User: A tryptophan on one of the target's helices sits at the heart of this site. The target is a sensory transduction regulator from Alphaproteobacteria, and the binder is a nanobody.

Target sequence: MSIELLDAPVALADPLEALEIAADALGAEAERADRSELHLAVSGVWRDVGLWFTWRDEVSTLQMGAPLELRAPANRLLEASRLVTMVNERLWIGHFDLWSEDNNIVFRNAIVLPPSGALDAAQAQCLVRGAMEAIDRFYPAFNYFVWGGKSPDDALEASLFDTAGNA

Starting nanobody: EVQLVESGGGLVQPGGSLRLSCAASGFTVSTAQMAWFRQAPGKEREFVAESTIRRNLYYGASVVGRFTMSRDDSKNTVYLQMNSLRAEDTAVYYCAALALDRGEGWTVYWGQGTLVTVSS

Folding the sequences together gives this model.
Amino acid sequence: MSIELLDAPVALADPLEALEIAADALGAEAERADRSELHLAVSGVWRDVGLWFTWRDEVSTLQMGAPLELRAPANRLLEASRLVTMVNERLWIGHFDLWSEDNNIVFRNAIVLPPSGALDAAQAQCLVRGAMEAIDRFYPAFNYFVWGGKSPDDALEASLFDTAGNA
Amino acid sequence: EVQLVESGGGLVQPGGSLRLSCAASGFTVSTAQMAWFRQAPGKEREFVAESTIRRNLYYGASVVGRFTMSRDDSKNTVYLQMNSLRAEDTAVYYCAALALDRGEGWTVYWGQGTLVTVSS
């Protein structure tokens, strides 16, 4: 930047460091893959979940992905897409996708940050907790659909607050 | 042809243990998602355990802490170790695989089941 009106540079922050601090506060293990990628291993209700974060500084966007390692059968992809849509209607943050390359069900979220990359610790914790809440709540629906052969409606119904066995 | 053959079922007293085996043929267990289900008389099939391709383990709420799933890739076999068995664990146990079929893509396959009876 060479214009004097802009000679006060914006301090550069690393949003992945904020996520590492949030991970420590949440008791999650963090592994930095490189300067733009971070992996968190977070304990969920059903299983440990890998959360992958990518900082894309060129577009000031922090992306998150969490593959569930649960793949839709090839002959039921339209139904899988319907279940994903029905689950997403119930989320307050993020969304699930069905990835066409391998039919994997993936939770995704993305946020735009200031060009500086500033991310406060409470925001970082909210991103992790929001993802884990969505995954913990709806993993059983995807499991019942994929393995159990349930329709999208039945899979979602079985997974909600009635999963306690006697519902 | 894909086949899953369960074995190891039988009669066991409450509090006892059993180990179920599922021998796979027609695909490689190491490249498949593997699961166990069970079905008690008059009930729908219930999810028991899953081992993903990356070997992550997931268990149903009714069995977590008591059952352990594992694989032996050299024998193309998965196992279910069942401890602290209860009467409500009585069911036919099914092995399932989600494997990549050359002509059909990702496909779910089922075994024939093995009966576990937990009774005094």

How do they meet?

Advisor: That tryptophan is the target's W147, surrounded by the binder's Q33, A35, F37, E50, A96 and L98. The binder's CDR2 faces target E69, Y139 and N143, while CDR3 follows the target loop from R71 to A74. Numbering is sequential along each chain, with no antibody scheme. All structures and changes in binding here are computed, not measured. Each round is compared with the reference, meaning the best design so far.

User: Should I expect L98S in the binder to leave binding intact, or change it?

Advisor: Change it for the worse, according to the prediction. In CDR3, L98 rests against target R71 and W147, whereas serine reaches only W147. Binder Q33 also loses its hydrogen bond to the backbone of target R71. A short polar side chain probably fills this space too poorly.

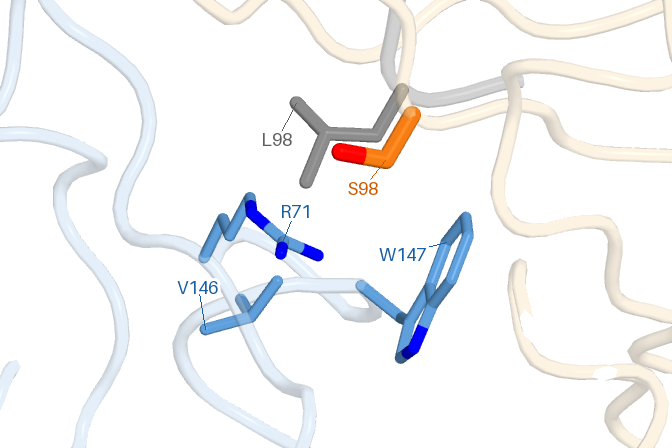
L98S beside target R71, V146 and W147, with the old side chain gray, the new one orange and target residues blue. Throughout, dashed lines are the polar contacts of just the one model drawn; the text follows the consensus of the predictions, so the two can differ.

User: How is the thermodynamic favourability of binding affected by L98M?

Advisor: It is predicted to stay about the same. Methionine keeps leucine's contacts and adds target P73. Elsewhere, binder E50 gains a salt bridge to target R47, while binder R54 loses one to target E69. Gains and losses may cancel, and the starting design remains the reference.

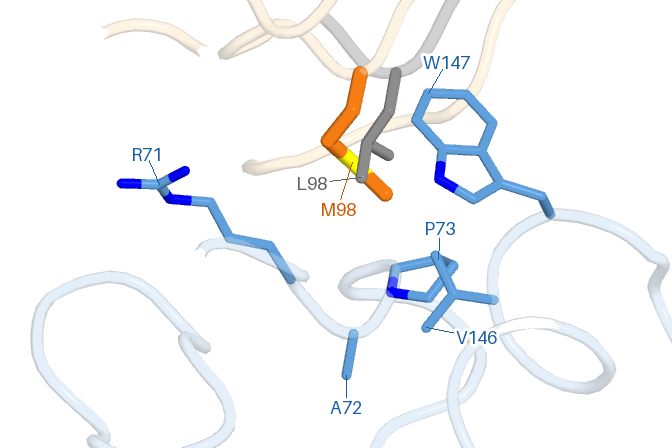
L98M with target R71, P73 and W147.

User: Does Y58F leave binding unchanged?

Advisor: No, predicted binding goes down. Y58 in CDR2 lies against target W46, Y139 and N143. Phenylalanine keeps both aromatic neighbours but loses N143, which suggests that a polar tip helps engage that amide.

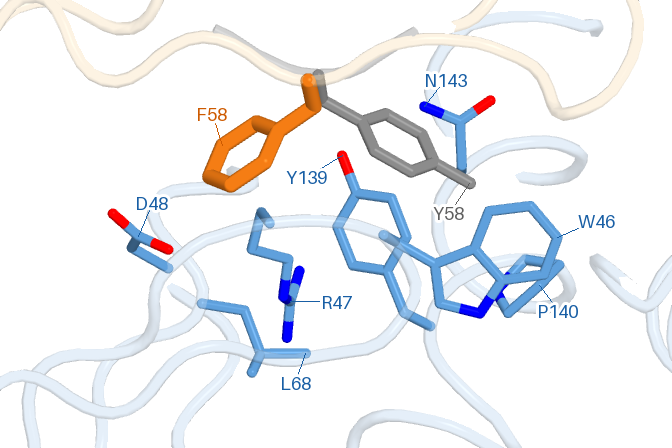
Y58F among target W46, Y139 and N143.

User: Does binding get worse or better with Y58R and V108I together?

Advisor: Better, the prediction says, and this pair enters the reference. Where tyrosine simply touches target Y139 and N143, arginine hydrogen-bonds to both, despite approaching the positive charge of target R47. Binder E50 gains a salt bridge to R47, possibly easing that repulsion. In CDR3, I108 sits against target P73 as valine does. The new hydrogen bonds are a plausible cause, but this round cannot separate the substitutions.

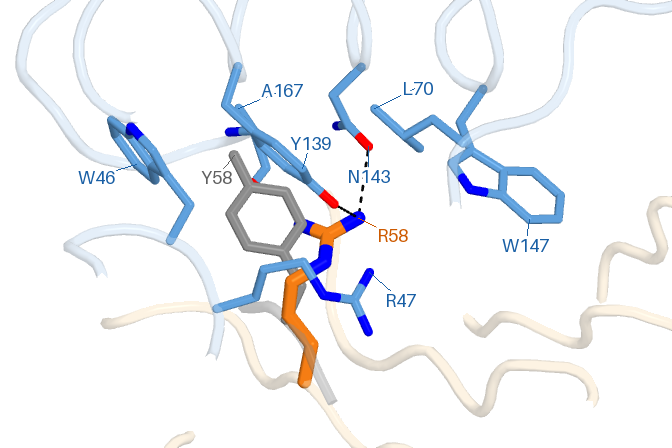
Y58R near target R47, Y139 and N143.

User: Should I expect E50G with L98R to change binding?

Advisor: Yes, it is predicted to get much worse, and the nanobody can no longer be placed reliably. In the reference, binder E50 in CDR2 pairs with target R47 and hydrogen-bonds to target W147, and glycine has no side chain for either job. Arginine at 98 would also bring positive charge beside target R71. Either substitution, or both, could be responsible.

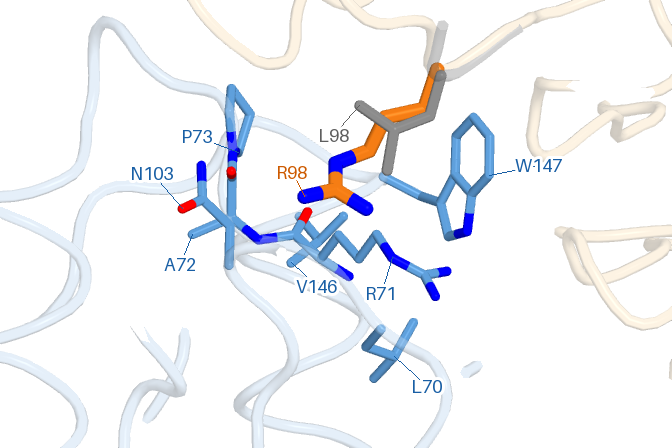
L98R laid onto the earlier design's pose, with target R71, P73 and W147.

User: How does T52G affect the favourability of binding?

Advisor: It is expected to fall sharply. In the reference, T52 in CDR2 both touches and hydrogen-bonds to target E69, while glycine makes no lasting contact with the target. Removing the hydroxyl likely deprives that carboxylate of a partner, and glycine may also loosen the loop.

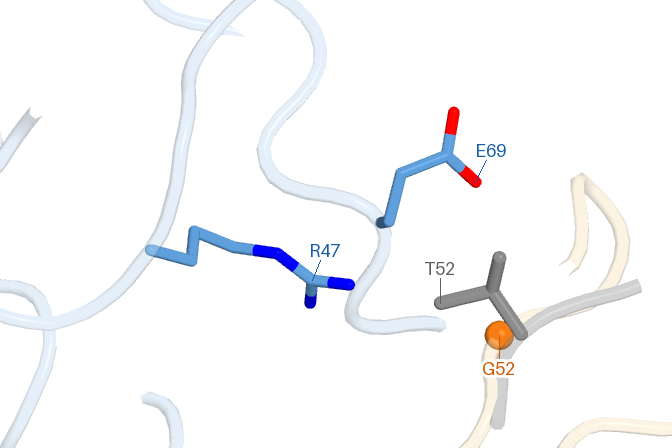
T52G with target R47 and E69.

User: Does A96S leave binding unchanged?

Advisor: Yes, roughly unchanged in the prediction. Alanine and serine both fit against target W147 from this CDR3 position, so either small side chain seems acceptable. Binder N56 picks up hydrogen bonds to target R47 and D48 without a clear benefit, and the substitution is not kept.

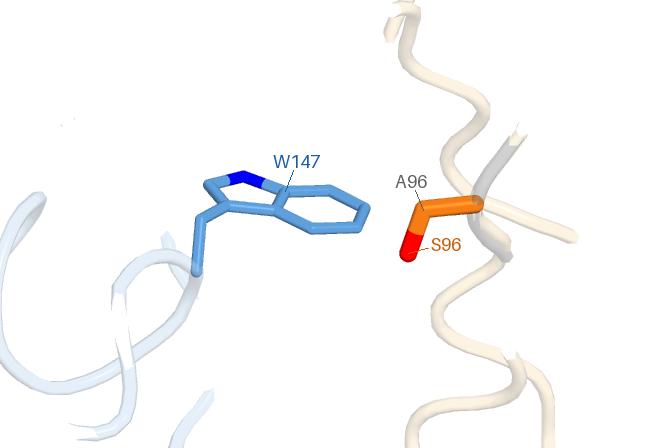
A96S next to target W147.

User: Is binding worse or better with L98M on the current reference?

Advisor: It is predicted to be better, so M98 joins R58 and I108. Methionine again extends leucine's contacts with target R71 and W147 to include P73, and binder W106 now leans on target D102. Its long, flexible, nonpolar chain seems suited to spanning that surface. This time no contacts are lost elsewhere, which may explain why a previously neutral substitution helps.

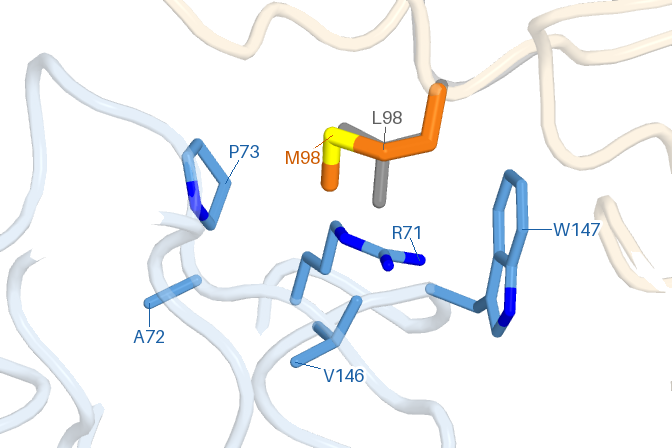
L98M alongside target R71, A72, P73 and W147.

User: Would R58K leave binding intact, or change it?

Advisor: Change it, with a large predicted loss. Lysine lies against target W46 and Y139 but lacks arginine's hydrogen bonds to Y139 and N143. Positive charge alone appears insufficient: arginine's flat guanidinium group can donate hydrogen bonds across a wider span than lysine's amine.

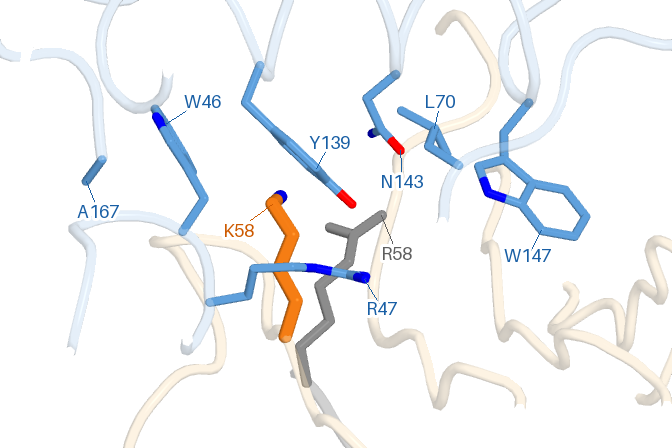
R58K among target W46, R47, Y139 and N143.

User: What does R58L do to the favourability of binding?

Advisor: It drops steeply in the prediction. Leucine also touches target W46 and Y139, but its side chain cannot hydrogen-bond. Removing the like charge near target R47 apparently does not make up for that.

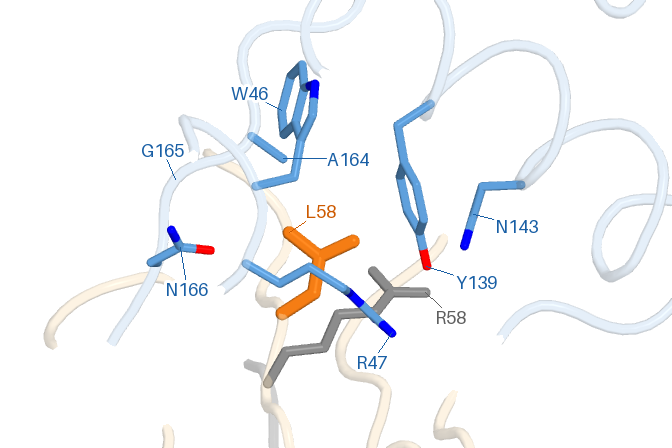
R58L with target W46, Y139 and N143.

User: Do R58Y and W106L together leave binding unchanged?

Advisor: No, predicted binding goes far down, with no dependable arrangement of the complex to inspect. In the reference, W106 in CDR3 covers target R71, D102 and N103 and hydrogen-bonds to the target backbone at A74 and D102. Leucine offers less surface and no ring NH. However, binder R58 is replaced too, so the loss cannot be assigned to W106L alone.

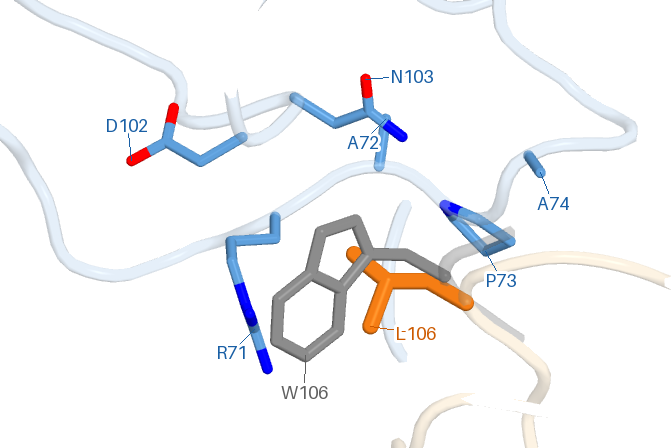
W106L beside target R71, A74, D102 and N103.

User: Does binding get worse or better with T52Y and N56G?

Advisor: Much worse, going by the prediction. Tyrosine still touches target E69 but loses threonine's hydrogen bond to it. Also in CDR2, N56 hydrogen-bonds through its backbone to target R47 and through its side chain to the backbone of target D48, while glycine holds on to neither. Binder Q33 loses its bond to target R71 as well. The polar network seems to unravel, though each substitution's share is unknown.

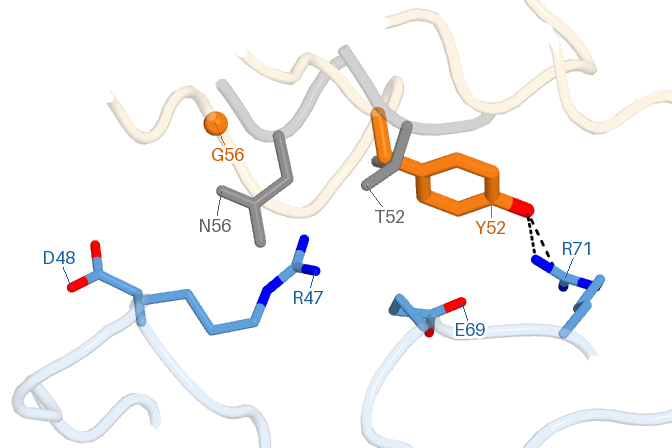
T52Y and N56G with target R47, D48, E69 and R71.

User: Should I expect Q33D to leave binding intact, or change it?

Advisor: Expect a change for the better, and D33 is carried forward. In CDR1, glutamine hydrogen-bonds to target R71 and the backbone of target E69. Aspartate trades these for a salt bridge with R71, and binder R54 and N56 settle against E69. A full negative charge probably suits that arginine better than a neutral amide does.

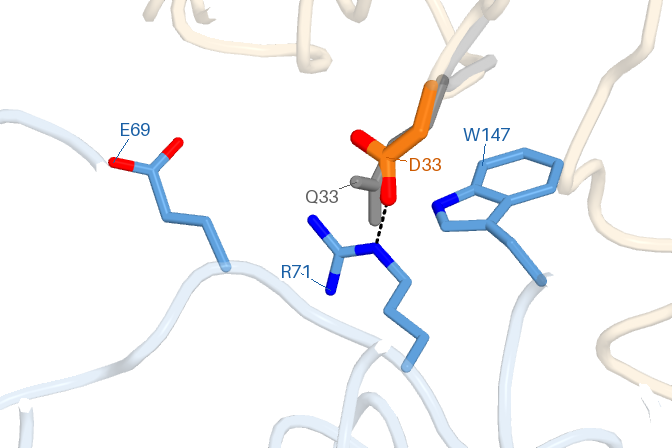
Q33D near target E69, R71 and W147.

User: How is the favourability of binding affected by A97F?

Advisor: It is computed to go down greatly. Both alanine and phenylalanine only graze target W147, so the contacts do not explain the result. The bulky ring might disturb the base of CDR3, but that is conjecture.

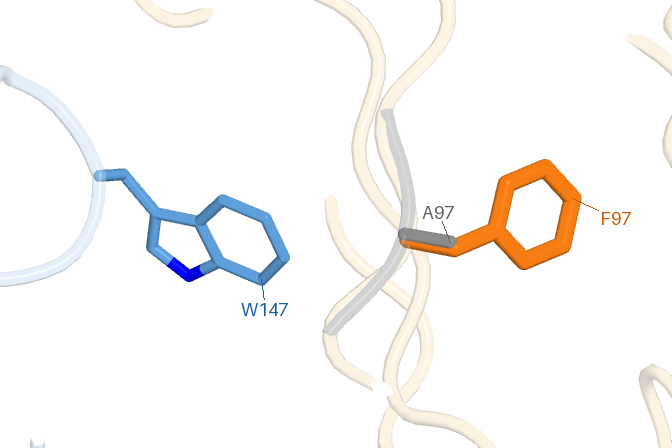
A97F with target W147.

User: Do N56Q and I108V leave binding unchanged?

Advisor: No, modelled binding goes down. Binder N56 now hydrogen-bonds with target R47, D48 and E69, which the longer glutamine merely brushes, and binder T52 loses its bond to E69. Valine at 108 keeps isoleucine's contacts with target P73 and W147. That points toward N56Q, though the pair does not prove it.

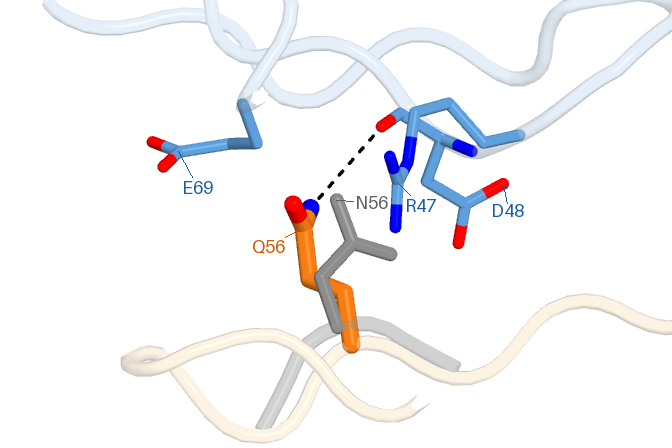
N56Q beside target R47, D48 and E69.

User: Is binding worse or better with R58Y alone?

Advisor: Far worse, as predicted here. Tyrosine touches target R47 and hydrogen-bonds to target E69, giving up arginine's bonds to Y139 and N143. Binder E50 loses its bond to target W147, and binder N56 loses those to target R47 and D48. This suggests that arginine supports the surrounding network, and that R58Y could account for the earlier loss with W106L.

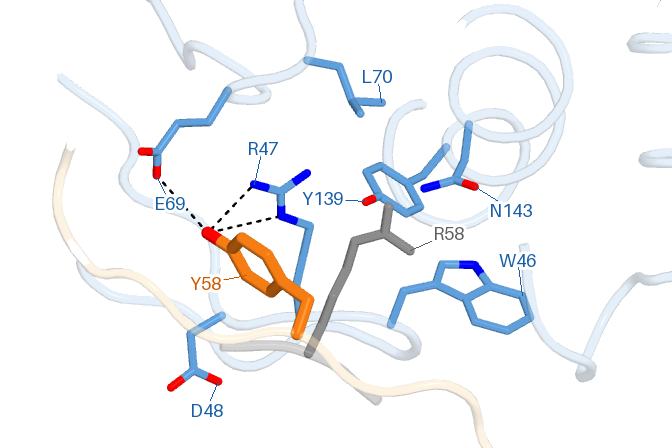
R58Y among target R47, E69, Y139 and N143.

User: Which design comes out best overall?

Advisor: The one carrying Q33D, Y58R, L98M and V108I. It is predicted to bind far better than the start, with a confidently modelled interface.

Final nanobody: EVQLVESGGGLVQPGGSLRLSCAASGFTVSTADMAWFRQAPGKEREFVAESTIRRNLRYGASVVGRFTMSRDDSKNTVYLQMNSLRAEDTAVYYCAAMALDRGEGWTIYWGQGTLVTVSS

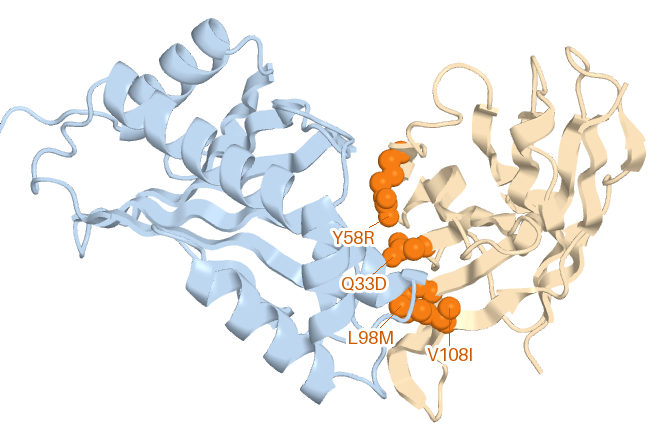
The whole final complex, with the target pale blue, the binder pale orange and side chains that differ from the start as orange spheres.

User: What does this target want from a binder?

Advisor: The predictions favour a largely nonpolar cradle for target W147, formed by binder A35, F37, A96, M98 and I108, with the last two also covering target P73. They favour acids opposite the target's basic residues, most clearly binder D33 against R71. Binder E50 pairs with target R47, binder E44 pairs with target K150, and binder W106 covers the target around D102, though none of these is tested alone.

In CDR2, the predictions favour precise hydrogen bonding: arginine at 58 for target Y139 and N143, threonine at 52 for target E69, and probably asparagine at 56 for target R47, D48 and E69.

They argue against glycine at 52, serine at 98 and a bulky ring at 97. They also disfavour replacing the binder's R58 with leucine, tyrosine or even lysine, which keeps the charge but loses the hydrogen bonds.